The surface this minibinder covers is a short loop and the helices on either side of it, with small, uncharged side chains in the middle and arginines on both flanks. It belongs to an XRE family transcriptional regulator from the Terrabacteria group.

Target sequence: MVGDVEVDGERLRRLRRERALSQQGLKRIAGVAQSTISELESGKRSAKLRTVRILAEALGVEPKELMKQTRARSSQASRRGTAAEG

Starting binder, 79 residues: QNKADYERVINILEKMLPEAKEEGEGESIEDVFDTIQELIKNGKLSELTEAQIKDLFKDLSKKDIKKLIKKFKKLLAEQ

Folding the sequences together gives this model.
Amino acid sequence: MVGDVEVDGERLRRLRRERALSQQGLKRIAGVAQSTISELESGKRSAKLRTVRILAEALGVEPKELMKQTRARSSQASRRGTAAEG
Amino acid sequence: QNKADYERVINILEKMLPEAKEEGEGESIEDVFDTIQELIKNGKLSELTEAQIKDLFKDLSKKDIKKLIKKFKKLLAEQ
């Protein structure tokens, strides 16, 4: 119970690529290990809230844009979740 | 337009070869290749400076840069 958040890895990857950054390029800006970036993009781990904020600042977005949009820690998918490309 | 973008990328990669490192930093050439293709397909590669494009490749080894040049040239020839 620690402030770890689920990251939308495909959105992180897309935002990084749109800014023409390799994973090493994002590491240089954010100070986040390349392996951490790779694992977050692949959905293999969660991240501390501080890490999400650092990545968001490096990408010029709000931290919320990097988080999975699971409204209810339990219930129903968002009504717009069906065609979300990933 | 896409042909010109691929030609520009190849030219930049070829300019980087003399200064390229023997060892890379573990950057995936597949991720870099896909990133370039997405930028070209979305019309965004032409908006990037040469320096920005070089940044995508700066962590690749000389061997990887040669592989990318071959991959882009093959793709261009199939156009």
């Amino acid at each position: 119970m620690v402030g770890d958040v689920e990251v939308d890895g495909e959105r992180l990857r897309r935002l990084r690529r749109e800014r023409a950054l390799s994973q090493q390029g994002l590491k240089r800006i954010a100070g986040v290990a390349q392996s951490t970036i790779s694992e977050l993009e692949s959905g293999k781990r969660s991240a501390k809230l501080r890490t999400v904020r650092i990545l968001a600042e490096a990408l010029g977005v709000e931290p919320k844009e990097l988080m999975k949009q699971t409204r209810a820690r339990s219930s129903q998918a968002s009504r717009r979740g069906t065609a979300a490309e990933g | 337009q896409n042909k010109a973008d691929y030609e520009r990328v190849i030219n930049i990669l070829e300019k980087m070869l003399p200064e390229a490192k023997e060892e890379g930093e573990g950057e995936s050439i597949e991720d870099v290749f896909d990133t370039i293709q997405e930028l070209i397909k979305n019309g965004k590669l032409s908006e990037l400076t040469e320096a920005q494009i070089k940044d995508l490749f700066k962590d690749l080894s000389k061997k990887d840069i040669k592989k990318l040049i071959k991959k882009f040239k093959k793709l261009l020839a199939e156009q």

Every structure and binding effect described here is computed, not measured.

At the start, the binder's second helix faces the target's Arg16 and Arg17, while binder leucines cover Ala20 in the target loop. A binder loop reaches the target's Ser22, Gln23 and Gln24, and the end of the binder's third helix meets target Arg28. Each variant is built on the best design so far.

The first variant is T35M/E38F, in the binder's second helix. Thr35 hydrogen-bonds to the target's Arg17, and Glu38 forms a salt bridge with it. The pair scores below the starting design. Both new side chains touch more of the target, Met35 reaching its loop and Phe38 its Arg14 and Glu18, but that probably does not repay the lost polar bonds to Arg17.

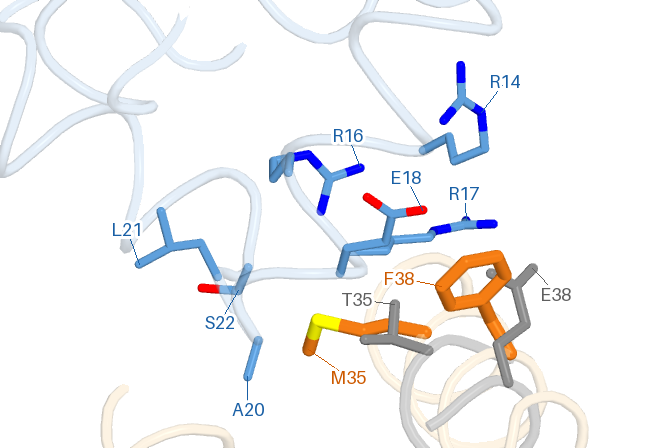
T35M/E38F near target Arg14, Arg17, Glu18 and Ala20, with old side chains gray, new ones orange and target residues blue. Each close-up shows one of several predicted models, with close polar atoms joined by dashes; the text counts only contacts that most of the models share.

E27S/D59W replaces two acidic binder residues. Glu27 hydrogen-bonds to the target's Ser22 and the backbone of Gln23 and Gln24, while Asp59 touches target Gln24 and pairs with Arg28. The swaps are expected to hurt. Ser27 merely rests against Gln24, and Trp59 lies across the target's Gln24, Gly25 and Arg28 with no salt bridge. Either loss could be responsible.

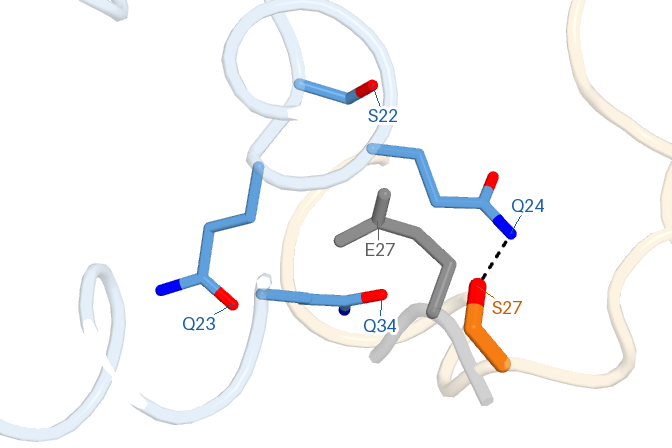
E27S beside the target's Ser22, Gln23 and Gln24.

In the binder's third helix, L56F/K58E changes a leucine that covers target Ala20, Leu21 and Ser22, and a lysine that sits against the like-charged target Arg28. This variant scores far below the start, and no reliable bound arrangement emerges. A glutamate ought to suit Arg28, which casts suspicion on the bulky ring, but the two effects cannot be separated.

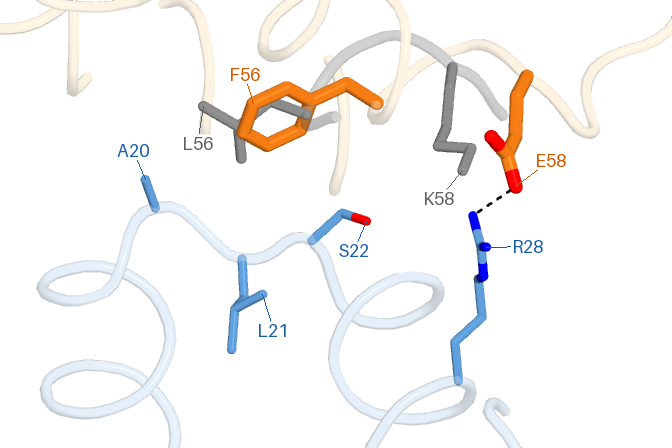
L56F/K58E with target Ala20, Leu21, Ser22 and Arg28.

L56I/D59L alters the same loop-covering leucine, along with the aspartate paired with target Arg28. It is expected to hurt binding. Ile56 reaches only Ala20 of the target loop, and Leu59 touches Gln24 and Arg28 without offering a charge. A poorer fit and the missing salt bridge may both contribute.

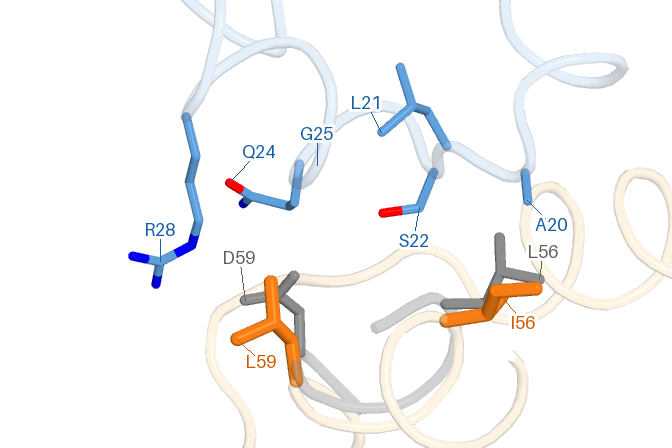
L56I/D59L near the target's Ala20, Ser22, Gln24 and Arg28.

With L56Y/D59Y, tyrosines take over those two binder contacts, at the target loop and at Arg28. The result falls far below the starting design, and the binder's placement becomes uncertain. Crowding by the rings and loss of the acid are plausible causes.

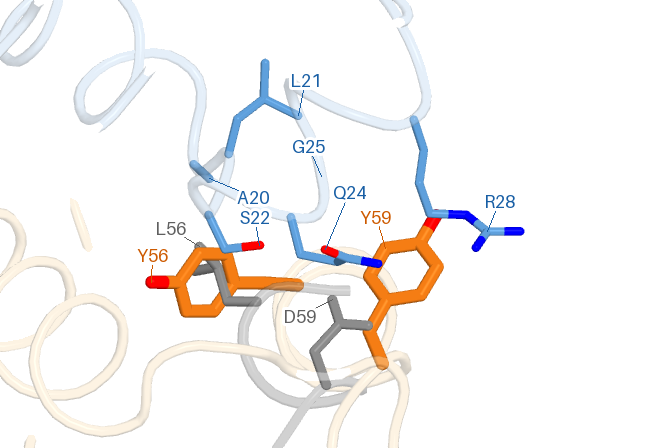
L56Y/D59Y alongside target Ala20, Leu21, Gln24 and Arg28.

T35W/D59Q changes one binder contact on each flank, the threonine bonded to target Arg17 and the aspartate at target Arg28. It scores below the start. Trp35 hydrogen-bonds to the backbone of Arg17 and Gln59 to the target's Gln34, but the binder shifts, losing bonds from its loop to target Ser22 and Gln24. The new contacts seem to come at the expense of the old fit.

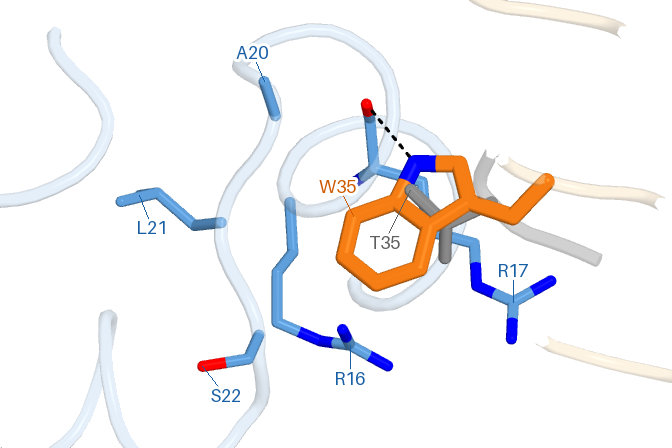
T35W near the target's Arg17, Ala20 and Leu21.

T35I/E78Q revisits the threonine at target Arg17 and also swaps a glutamate in the binder's fourth helix that has no lasting target contact. The variant scores about level with the start and is not kept. Ile35 still leans on Arg17, and binder Asp55 gains a salt bridge to target Arg28. The threonine's hydrogen bond appears dispensable.

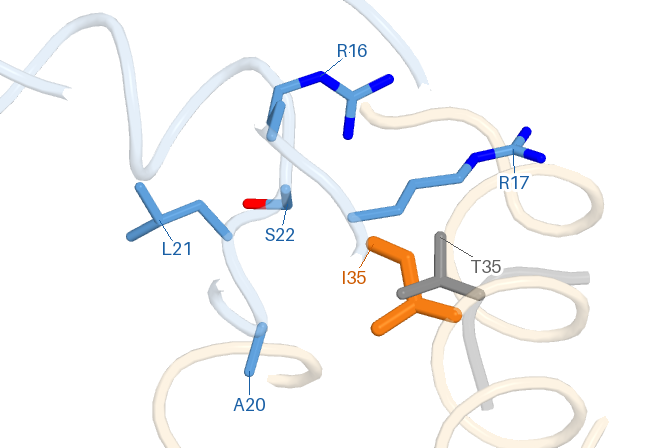
T35I with target Arg16, Arg17 and Ala20.

Next comes E27T/Q52I. Binder Glu27 holds the hydrogen bonds to target Ser22, Gln23 and Gln24, whereas binder Gln52 has no regular partner. Together the swaps are expected to hurt. Thr27 only touches Gln24, and Ile52 just grazes target Ala20. Like serine, threonine probably lacks the reach and charge to engage the start of a target helix, where exposed backbone NH groups welcome a carboxylate.

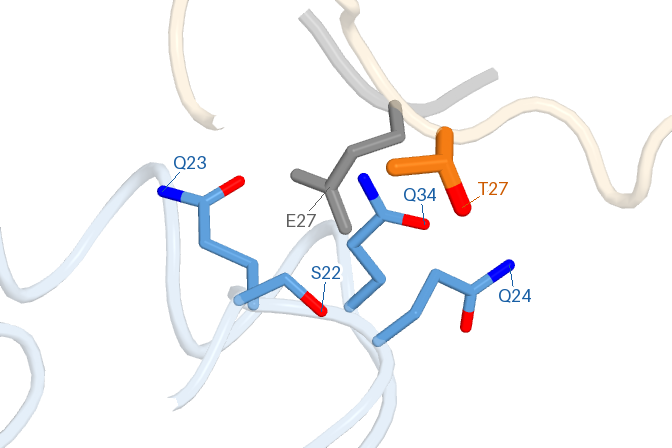
E27T next to target Ser22, Gln23 and Gln24.

D31N/E38Q turns two binder acids into amides. Asp31 bridges the target's Arg16 and Arg17, though it also lies near target Glu41, and Glu38 pairs with Arg17. The variant scores far below the starting design, with no trustworthy placement on the target. Since the side chains hardly change in size, the likely cause is lost negative charge at one or both positions.

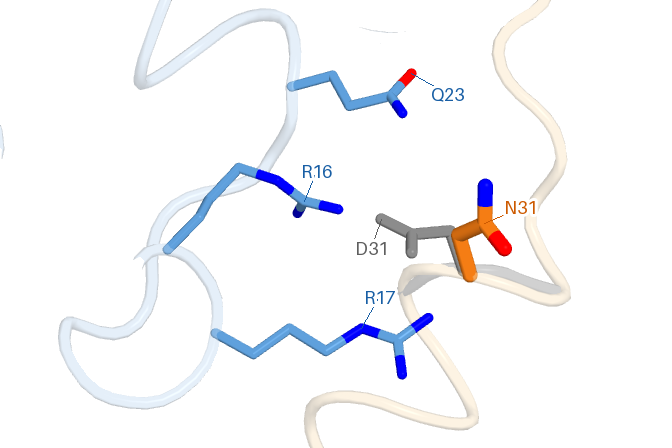
D31N, overlaid on the earlier design's bound position, with target Arg16, Arg17 and Gln23.

In L39N/K67E, the binder's Leu39 starts out against target Ala20, and its Lys67 has no consistent contact. This pair scores above the start and becomes the best design so far. Asn39 hydrogen-bonds to the backbone of target Arg17. Binder Thr35 gives up its own bond to Arg17 and now touches Ala20, while binder Asp55 pairs with target Arg28. The new backbone bond is an appealing explanation, although Glu67 could also help by making the binder more negative toward an arginine-rich target.

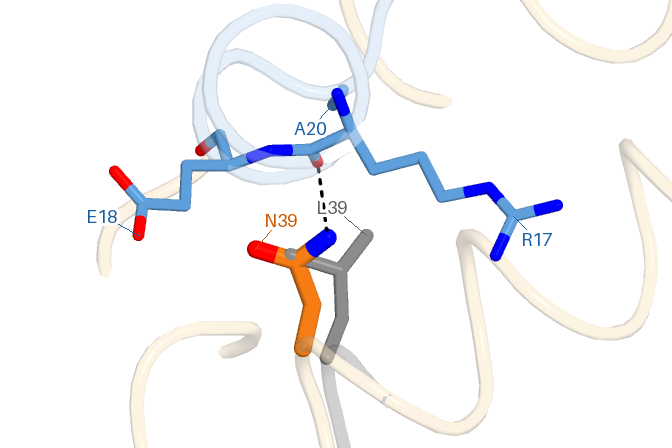
L39N beside the target's Arg17, Glu18 and Ala20.

On that new background, E19K/I65L changes residues in the binder's first and fourth helices, neither in regular contact with the target. It is expected to make little difference and is not carried forward. The new side chains also stay out of the interface, which probably explains why.

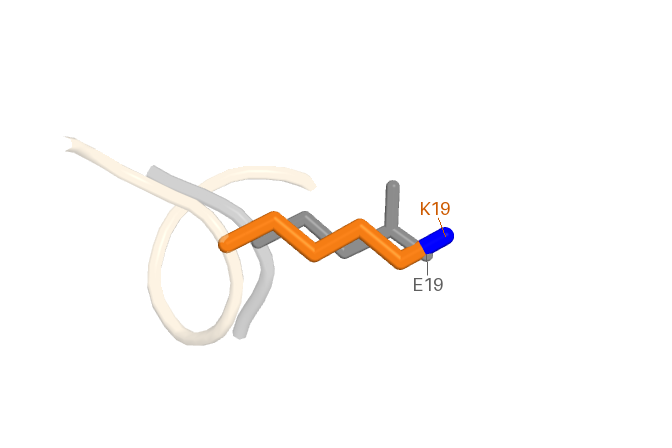
E19K, with no target residue near enough to show.

V32Y/N39W swaps binder Val32, which brushes target Ser22, and the asparagine bonded to the backbone of target Arg17. It scores far below the best design so far, and no dependable complex is predicted. Two large rings may be more than this face of the helix can accommodate.

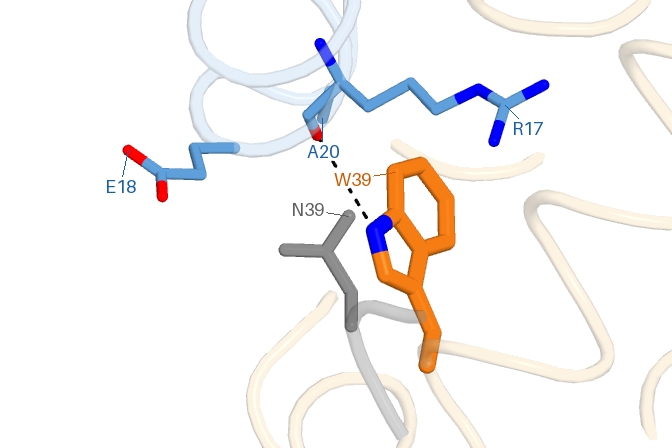
N39W with target Arg17, Glu18 and Ala20.

E25Q/L48M involves two binder loop residues: Glu25 has a backbone hydrogen bond with target Gln24, and Leu48 rests on target Ala20. The swaps are expected to hurt a great deal. Yet both new residues keep those contacts, and a few others appear nearby, so the contacts do not explain the drop.

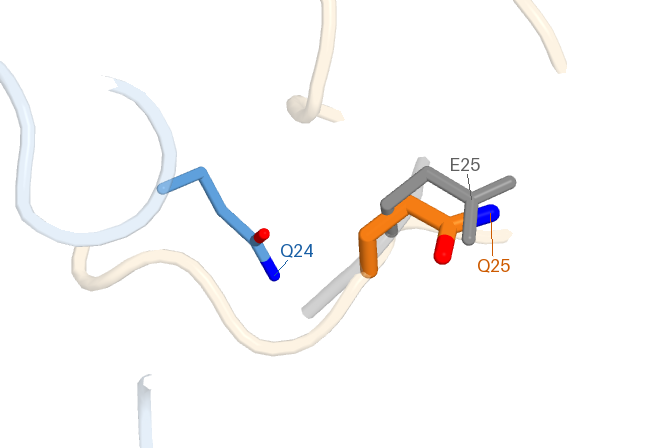
E25Q next to the target's Gln24.

N39L/L56F returns the binder asparagine bonded to target Arg17 to leucine and enlarges the leucine over the target loop. The combination lands far below the best design so far. Leu39 trades the backbone bond for contact with target Ala20. Phe56 still covers the loop, but binder Glu25 and Glu27 lose their bonds to target Gln24 and Ser22, respectively. The ring may nudge its neighbors out of place, though the reversal at position 39 could share the blame.

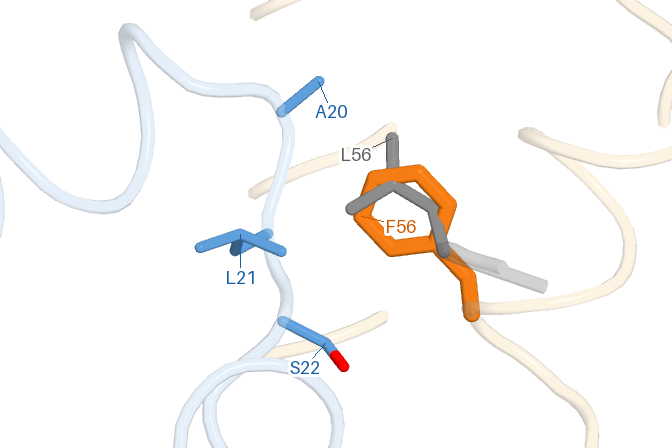
L56F at the target's Ala20, Leu21 and Ser22.

E25F/E27M puts hydrophobic side chains in place of the binder's loop glutamates, which between them hydrogen-bond to target Ser22 and Gln24. This is expected to hurt badly. Phe25 hardly reaches Gln24, and Met27 touches it without bonding, again suggesting that this site needs a polar partner.

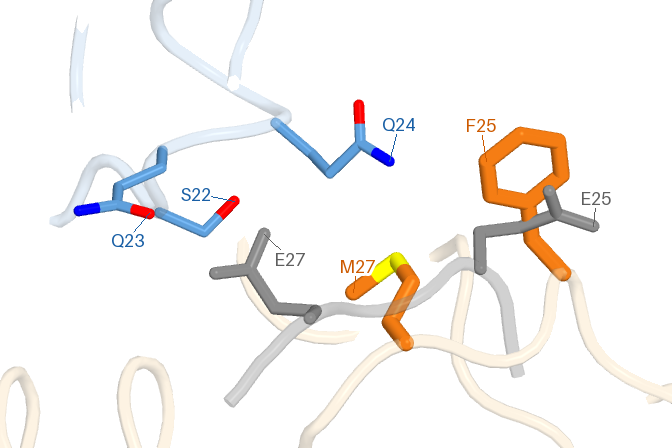
E25F/E27M near target Ser22, Gln23 and Gln24.

V32H/E38Y changes the binder valine that skims target Ser22 and the glutamate paired with target Arg17. It scores far below the best design so far. His32 settles against Ser22, and Tyr38 hydrogen-bonds to the target's Glu18. However, the salt bridge is gone, as is binder Glu27's bond to Ser22, and those losses probably outweigh the gains.

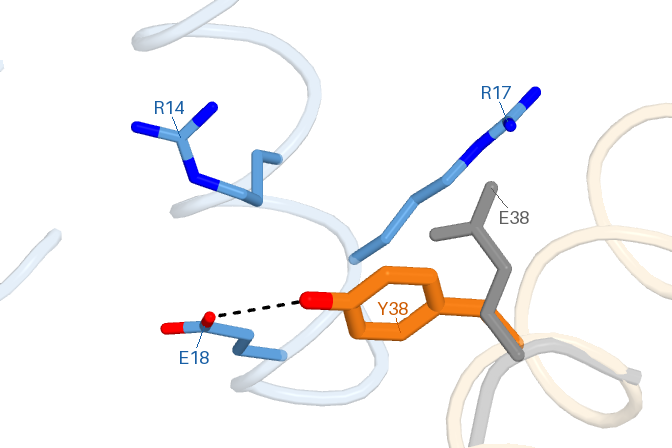
E38Y beside the target's Arg14, Arg17 and Glu18.

N42A/K71R alters residues in the binder's second and fourth helices, neither with a persistent target contact. It is expected to help, and both swaps are kept. The new side chains stay off the target, though binder Glu27 regains a bond to the backbone of target Gln23 that it lost with L39N/K67E. Alanine may steady the second helix, but the contacts offer no clear cause.

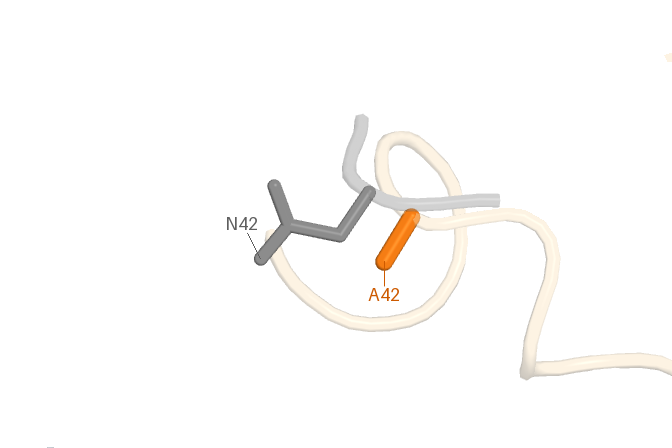
N42A, with no target residue within drawing range.

The best design overall carries L39N/N42A/K67E/K71R. It scores far above the start, and its interface is predicted with confidence.

Final sequence: QNKADYERVINILEKMLPEAKEEGEGESIEDVFDTIQENIKAGKLSELTEAQIKDLFKDLSKKDIKELIKRFKKLLAEQ

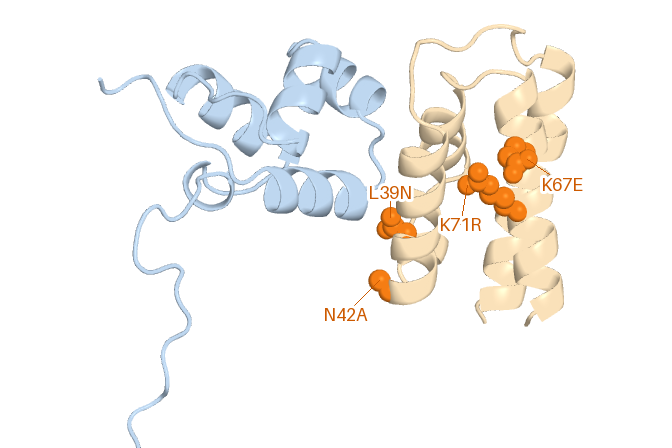
The final complex, with the target pale blue, the binder pale orange and the side chains changed from the start shown as orange spheres.

Against this target, the predictions favor acids facing both arginine flanks. Binder Asp31, Asp34 and Glu38 gather around target Arg17, with Asp31 also reaching Arg16, while binder Asp55 and Asp59 pair with target Arg28. They also favor side chains that can bond to the target's backbone: glutamate at binder position 27 for Gln23 and Gln24, and probably asparagine at 39 for Arg17.

Over the target's Ala20 loop, modest side chains fare best, with leucines at binder positions 48 and 56 and threonine at 35, where isoleucine also seems tolerated. Because the swaps come in pairs, each single preference is an inference. Taken together, the predictions argue against neutralizing the interface acids, shortening binder Glu27 or adding aromatic rings to this face, even when the rings touch more of the target.